# An antibody Fv against DOPA 4,5-dioxygenase, mutation by mutation

The starting design is an antibody Fv that lays its heavy chain (HC) loops across strands and loops of DOPA 4,5-dioxygenase, while CDR-H3 and the light chain (LC) meet a neighbouring helix.

Target: MTAPRTYKYNSELAPKGFPREFDAHIYFDDSTRSFAASLREKALSAFQGQQVFTGELIPDAVGPHTQPMFEINFPRPLFTDVVLWLVRERGDLSVLVHQLTGDDHYDHTQAALRMGPQVALNYAAL

Starting design: VH: QVQLVQSGAEVKKPGASVKVSCKAFGYNFLWAPIHWVRQAPGQGLEWVGWIYPHFGWTRYAQKFQGRVTMTRDTSISTAYMELSRLRSDDTAVYYCARYSLTGPKESLSWGQGTMVTVSS VL: DIQMTQSPSSVSASVGDRVTIACQASQYINNFLNWYQQRPGKAPQLLIYAASKLESGVPSRFSGSGSGTDFTLTINSLQPEDFATYYCQQNKNLRLTFGGGTKLEIK

All structures and binding effects here are computational predictions, not measurements. Numbering runs sequentially along each chain, and residues without an HC or LC label belong to the target.

CDR-H1 pairs with the backbone of target E56, and CDR-H2 sets aromatic side chains against I58, V62 and M69. At the helix, target R33 is surrounded by HC E106, LC F32 and the CDR-L3 backbone. Each variant is compared with the reference, the best design so far.

## 1. LC L94S

LC L94S gives a predicted gain and becomes the reference. The CDR-L3 leucine rests against target I58 and P59. Serine gives up I58, keeps P59 and hydrogen-bonds to D60 through both backbone and side chain. A small hydroxyl group probably suits this acidic spot better than a hydrocarbon.

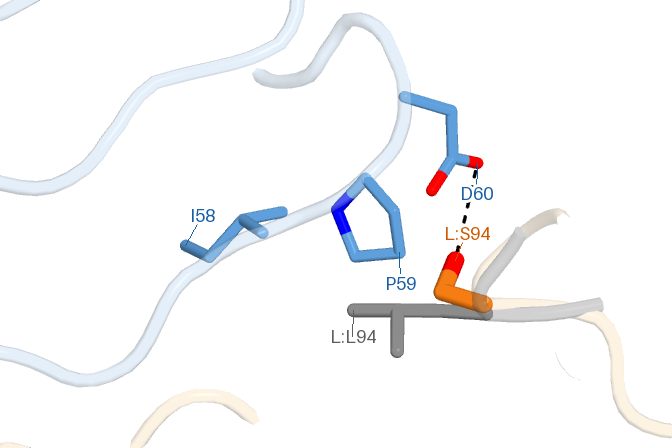
LC L94S beside target I58, P59 and D60, with the old side chain gray, the new one orange and target residues blue. In every panel, a dashed line is a polar contact in that particular model; the text goes by what most predictions agree on, which may be fewer bonds.

## 2. HC F55K

HC F55K is predicted to stabilize the complex and is carried forward. In CDR-H2, phenylalanine only grazes target D23, H25 and E71, whereas lysine forms a salt bridge with D23. Matching the local negative charge seems to outweigh a lost contact between HC A32 and target E56.

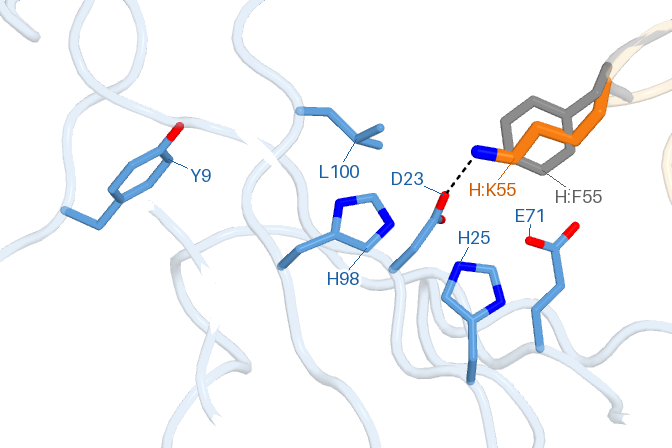
HC F55K near target D23, H25 and E71.

## 3. HC W57Y/LC N93D

HC W57Y/LC N93D brings a predicted loss, so the reference stands. The CDR-H2 tryptophan spans target I58, V62, G63, P64, H65 and M69, but tyrosine covers only V62 to P64. LC position 93, in CDR-L3, is peripheral with either residue. Reduced coverage is the likelier cause, though the mutations are not tested separately.

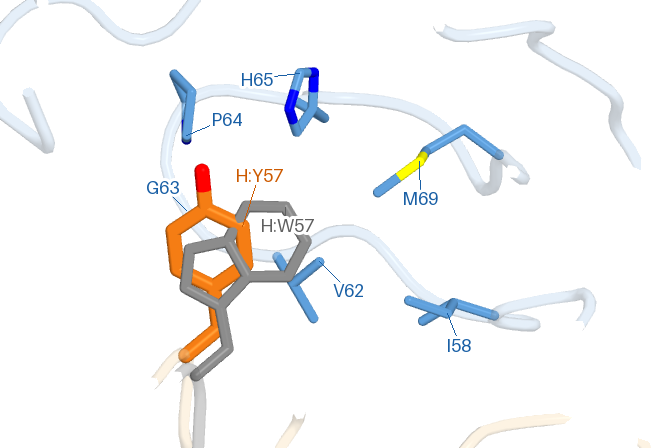
HC W57Y with target I58, V62 to H65, and M69.

## 4. HC N28F/T102D

HC N28F/T102D is predicted to be deleterious and is dropped. In CDR-H1, phenylalanine turns a glancing contact with target F53 into real packing. In CDR-H3, aspartate loses threonine's faint contact with E41. Repulsion from that glutamate may outweigh the new packing, but either mutation could be responsible.

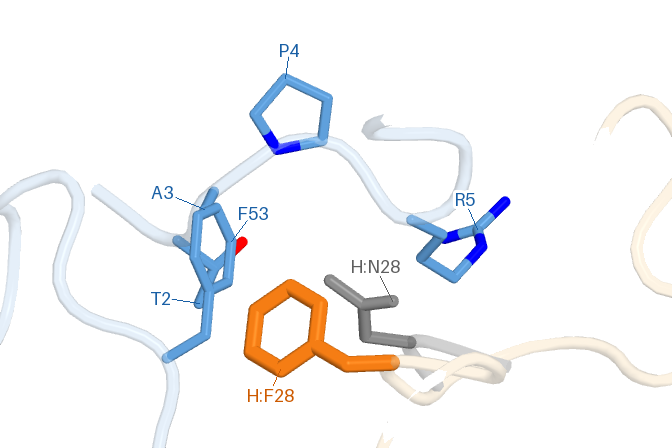
HC N28F near target P4, R5 and F53.

## 5. HC W57I

HC W57I produces a large predicted loss and is discarded. Isoleucine merely brushes target V62 and G63, and HC Y52 also loses its packing against E71. Hydrophobicity alone appears insufficient: a short, branched side chain cannot cover the loop as the flat indole does.

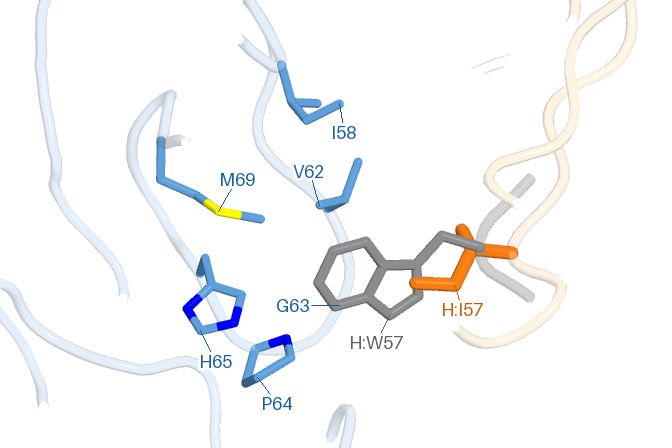
HC W57I beside target V62, G63 and their neighbours.

## 6. HC R98H

HC R98H is predicted to destabilize the complex and is not kept. The CDR-H3 arginine forms a salt bridge with target E56, while the shorter, mostly uncharged histidine finds no lasting partner. HC P33 also loses contact with E56. New contacts from HC A32 to E56 and HC K55 to E71 apparently fail to compensate.

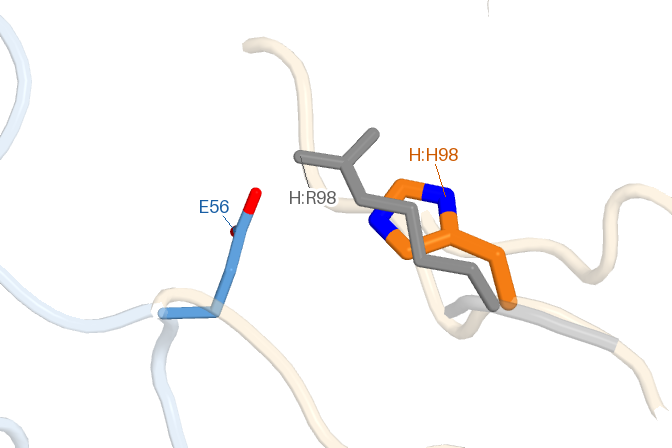
HC R98H and target E56.

## 7. HC L101D/LC S94R

HC L101D/LC S94R is predicted to be strongly deleterious and is rejected. In the reference, HC L101 in CDR-H3 lies against target L57 and makes backbone hydrogen bonds to R40 and E56, while LC S94 bonds to D60. The variant cannot be placed reliably on the target, so its contacts offer no explanation. A carboxylate beside L57 and E56, or a bulky arginine replacing serine, could each be disruptive.

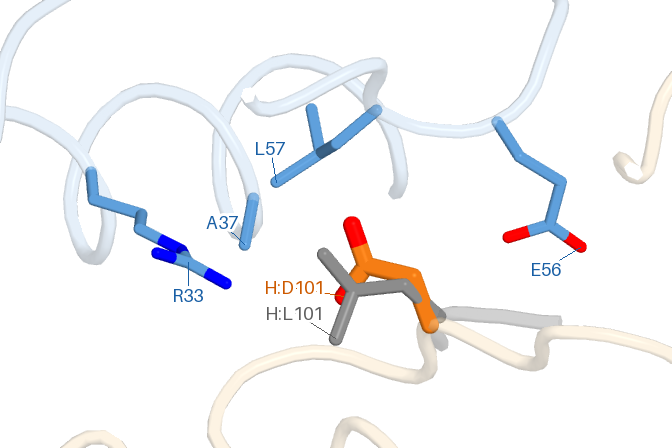
HC L101D with target R33, A37, E56 and L57.

## 8. HC W31Y

HC W31Y is predicted to be neutral, and the reference keeps tryptophan. Either CDR-H1 residue contacts target F53, G55, E71 and N73 and forms a backbone-to-backbone hydrogen bond with E56. The preserved contacts fit the unchanged outcome.

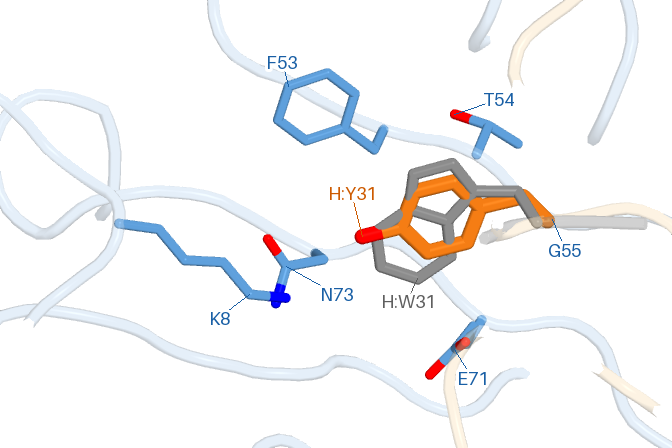
HC W31Y among target F53, G55, E71 and N73.

## 9. LC F32E

LC F32E leads to a predicted loss and is set aside. The CDR-L1 phenylalanine lies against target R33, and glutamate replaces this packing with a salt bridge. Since R33 already pairs with HC E106, another acid may add too little to repay its desolvation and the loss of the ring.

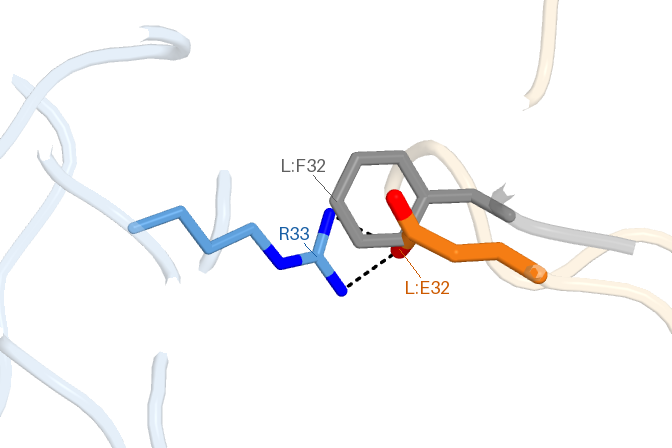
LC F32E and target R33.

## 10. HC W57L

HC W57L is predicted to destabilize the complex greatly, so tryptophan stays. Of the broad patch under the indole, leucine retains only target V62. Extra packing from CDR-H1 does not rescue it. As with isoleucine, the likely problem is too little surface to cover the loop.

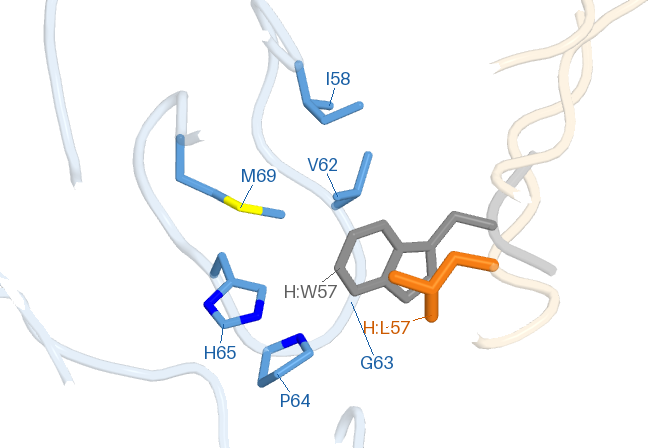
HC W57L with target I58, V62 to H65, and M69.

## 11. HC A32N/L101V

HC A32N/L101V is predicted to be beneficial and becomes the reference. HC position 32, in CDR-H1, only skims target E56 before and after. Valine keeps the L57 contact and the backbone bond to E56, loses the bond to R40, and adds packing against E56. LC S94 also settles against D60.

The smaller side chain may fit more snugly, although neither mutation can be credited alone. The salt bridge from HC R98 to E56 disappears, so that bridge is not indispensable.

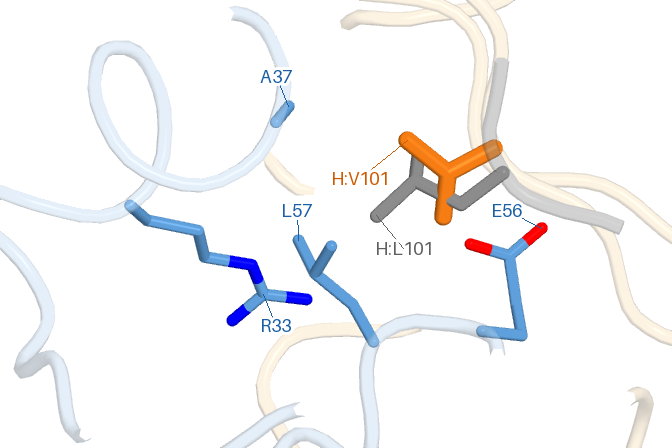
HC L101V near target R33, A37, E56 and L57.

## 12. HC N32S/V101Y

HC N32S/V101Y yields a predicted loss and is dropped. Serine, like asparagine, hardly engages target E56. Tyrosine keeps the backbone bond to E56 but trades packing on E56 and L57 for contact with the helix at A37. The ring may be too large for valine's niche, though serine could also contribute.

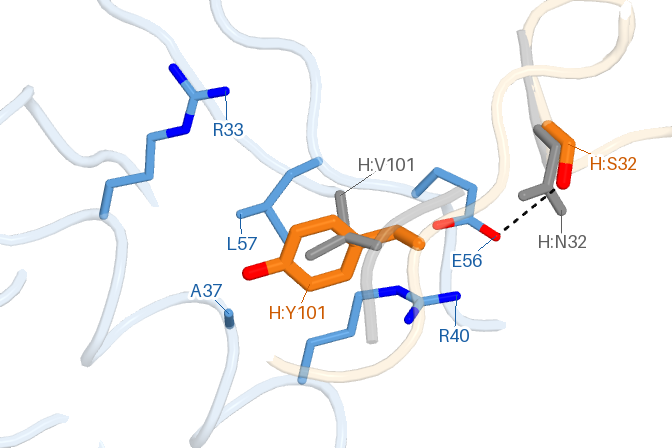
HC N32S/V101Y with target A37, R40, E56 and L57.

## 13. HC Y27Q

HC Y27Q leaves predicted binding essentially unchanged and is not adopted. The CDR-H1 tyrosine makes a backbone hydrogen bond to target T2, whereas glutamine has no persistent contact. Chain termini are often flexible, which may explain why this bond matters little.

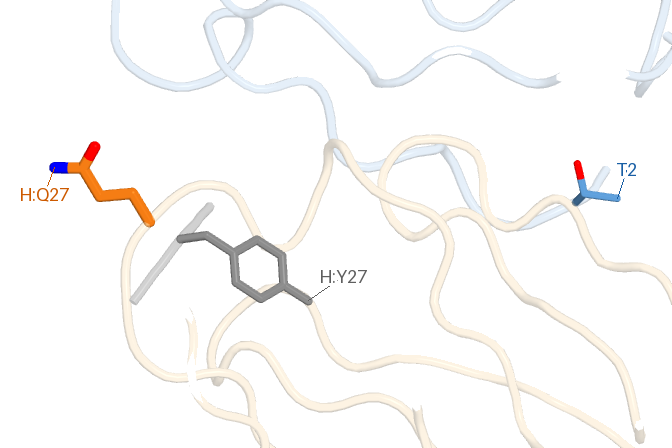
HC Y27Q and target T2.

## 14. HC H54Y

HC H54Y is predicted to be neutral, so histidine remains. In CDR-H2, histidine leans on target R5 and hydrogen-bonds to R5 and E71. Tyrosine instead bonds to D23 and N73 and lies against D23 and E71. The two polar rings seem to make different contacts of similar value.

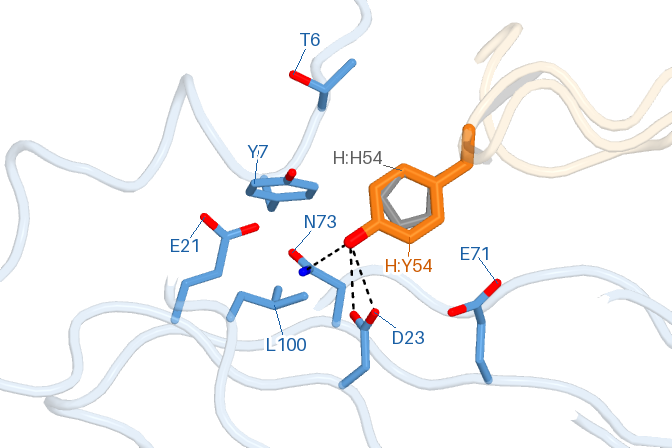
HC H54Y near target D23, E71 and N73.

## 15. HC H54K/S100N

HC H54K/S100N is predicted to destabilize the complex and is not retained. Lysine loses histidine's hydrogen bonds and only grazes target E71. HC position 100, in CDR-H3, stays at the fringe of E56, while HC V101 gains a backbone bond to R40. Losing the polar ring is a plausible cause, though not an isolated one. A nearby acid does not guarantee lysine a salt bridge.

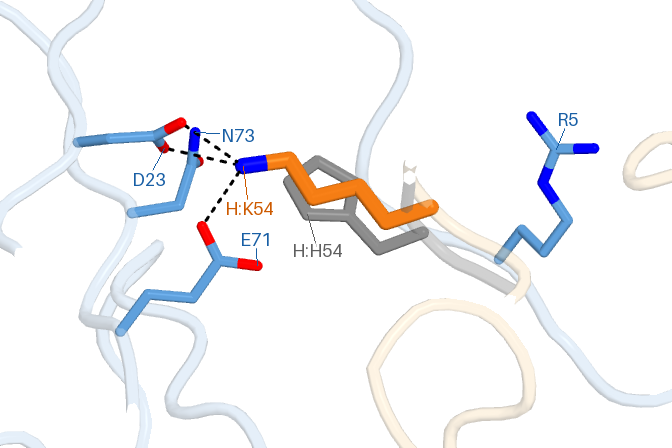
HC H54K with target R5, D23, E71 and N73.

## 16. HC W31A/Y99F

HC W31A/Y99F gives a predicted gain and becomes the reference. Alanine gives up target R5, G55, E71 and N73 but keeps F53 and the backbone bond to E56. In CDR-H3, phenylalanine retains E56 and adds P59.

Nearby, HC L30 and HC H54 now meet F53 and HC K55 lies against E71, while LC S94 loses its P59 contact and backbone bond to D60. Removing bulk may let neighbours close in, and phenylalanine may suit the nonpolar proline, but the two effects cannot be separated.

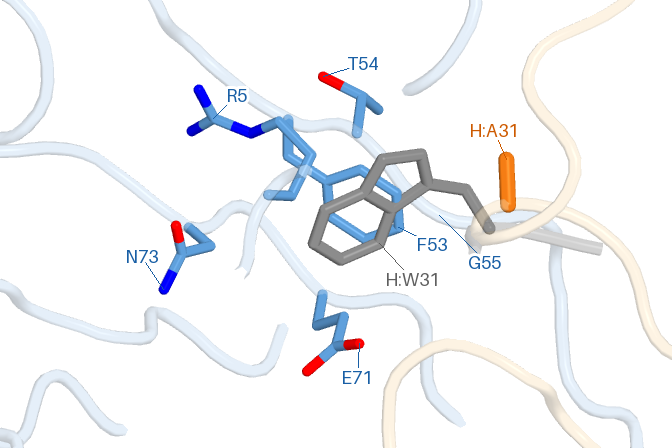
HC W31A among target R5, F53, G55, E71 and N73.

## The resulting design

The best design overall is variant 16, carrying HC W31A/A32N/F55K/Y99F/L101V and LC L94S, with a large predicted gain over the start.

Final design: VH: QVQLVQSGAEVKKPGASVKVSCKAFGYNFLANPIHWVRQAPGQGLEWVGWIYPHKGWTRYAQKFQGRVTMTRDTSISTAYMELSRLRSDDTAVYYCARFSVTGPKESLSWGQGTMVTVSS VL: DIQMTQSPSSVSASVGDRVTIACQASQYINNFLNWYQQRPGKAPQLLIYAASKLESGVPSRFSGSGSGTDFTLTINSLQPEDFATYYCQQNKNSRLTFGGGTKLEIK

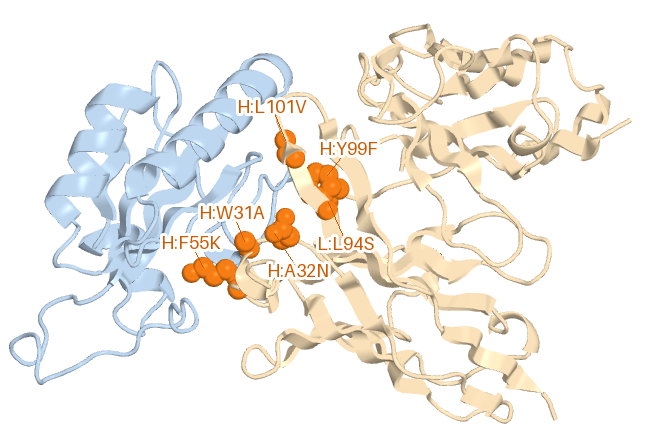
The final complex, with the target pale blue, the binder pale orange and side chains that differ from the start as orange spheres.

## What this target wants

The predictions most clearly favor tryptophan at HC 57, spread over target I58, the V62 to H65 loop and M69. They also favor lysine at HC 55 beside D23 and E71, a small hydrogen-bonding residue at LC 94 beside D60, and an aromatic ring at LC 32 against R33. Arginine is preferred to histidine at HC 98, while either histidine or tyrosine serves at HC 54.

Target E56 is held by backbone bonds from HC 31 and HC 101. HC 31 needs no large ring, and paired mutations tentatively support a compact hydrophobic residue at HC 101 and phenylalanine at HC 99.

The predictions argue against aliphatic replacements at HC 57 and against trading the LC 32 ring for an acid. Less certainly, they disfavor aspartate or tyrosine at HC 101, lysine at HC 54 and arginine at LC 94.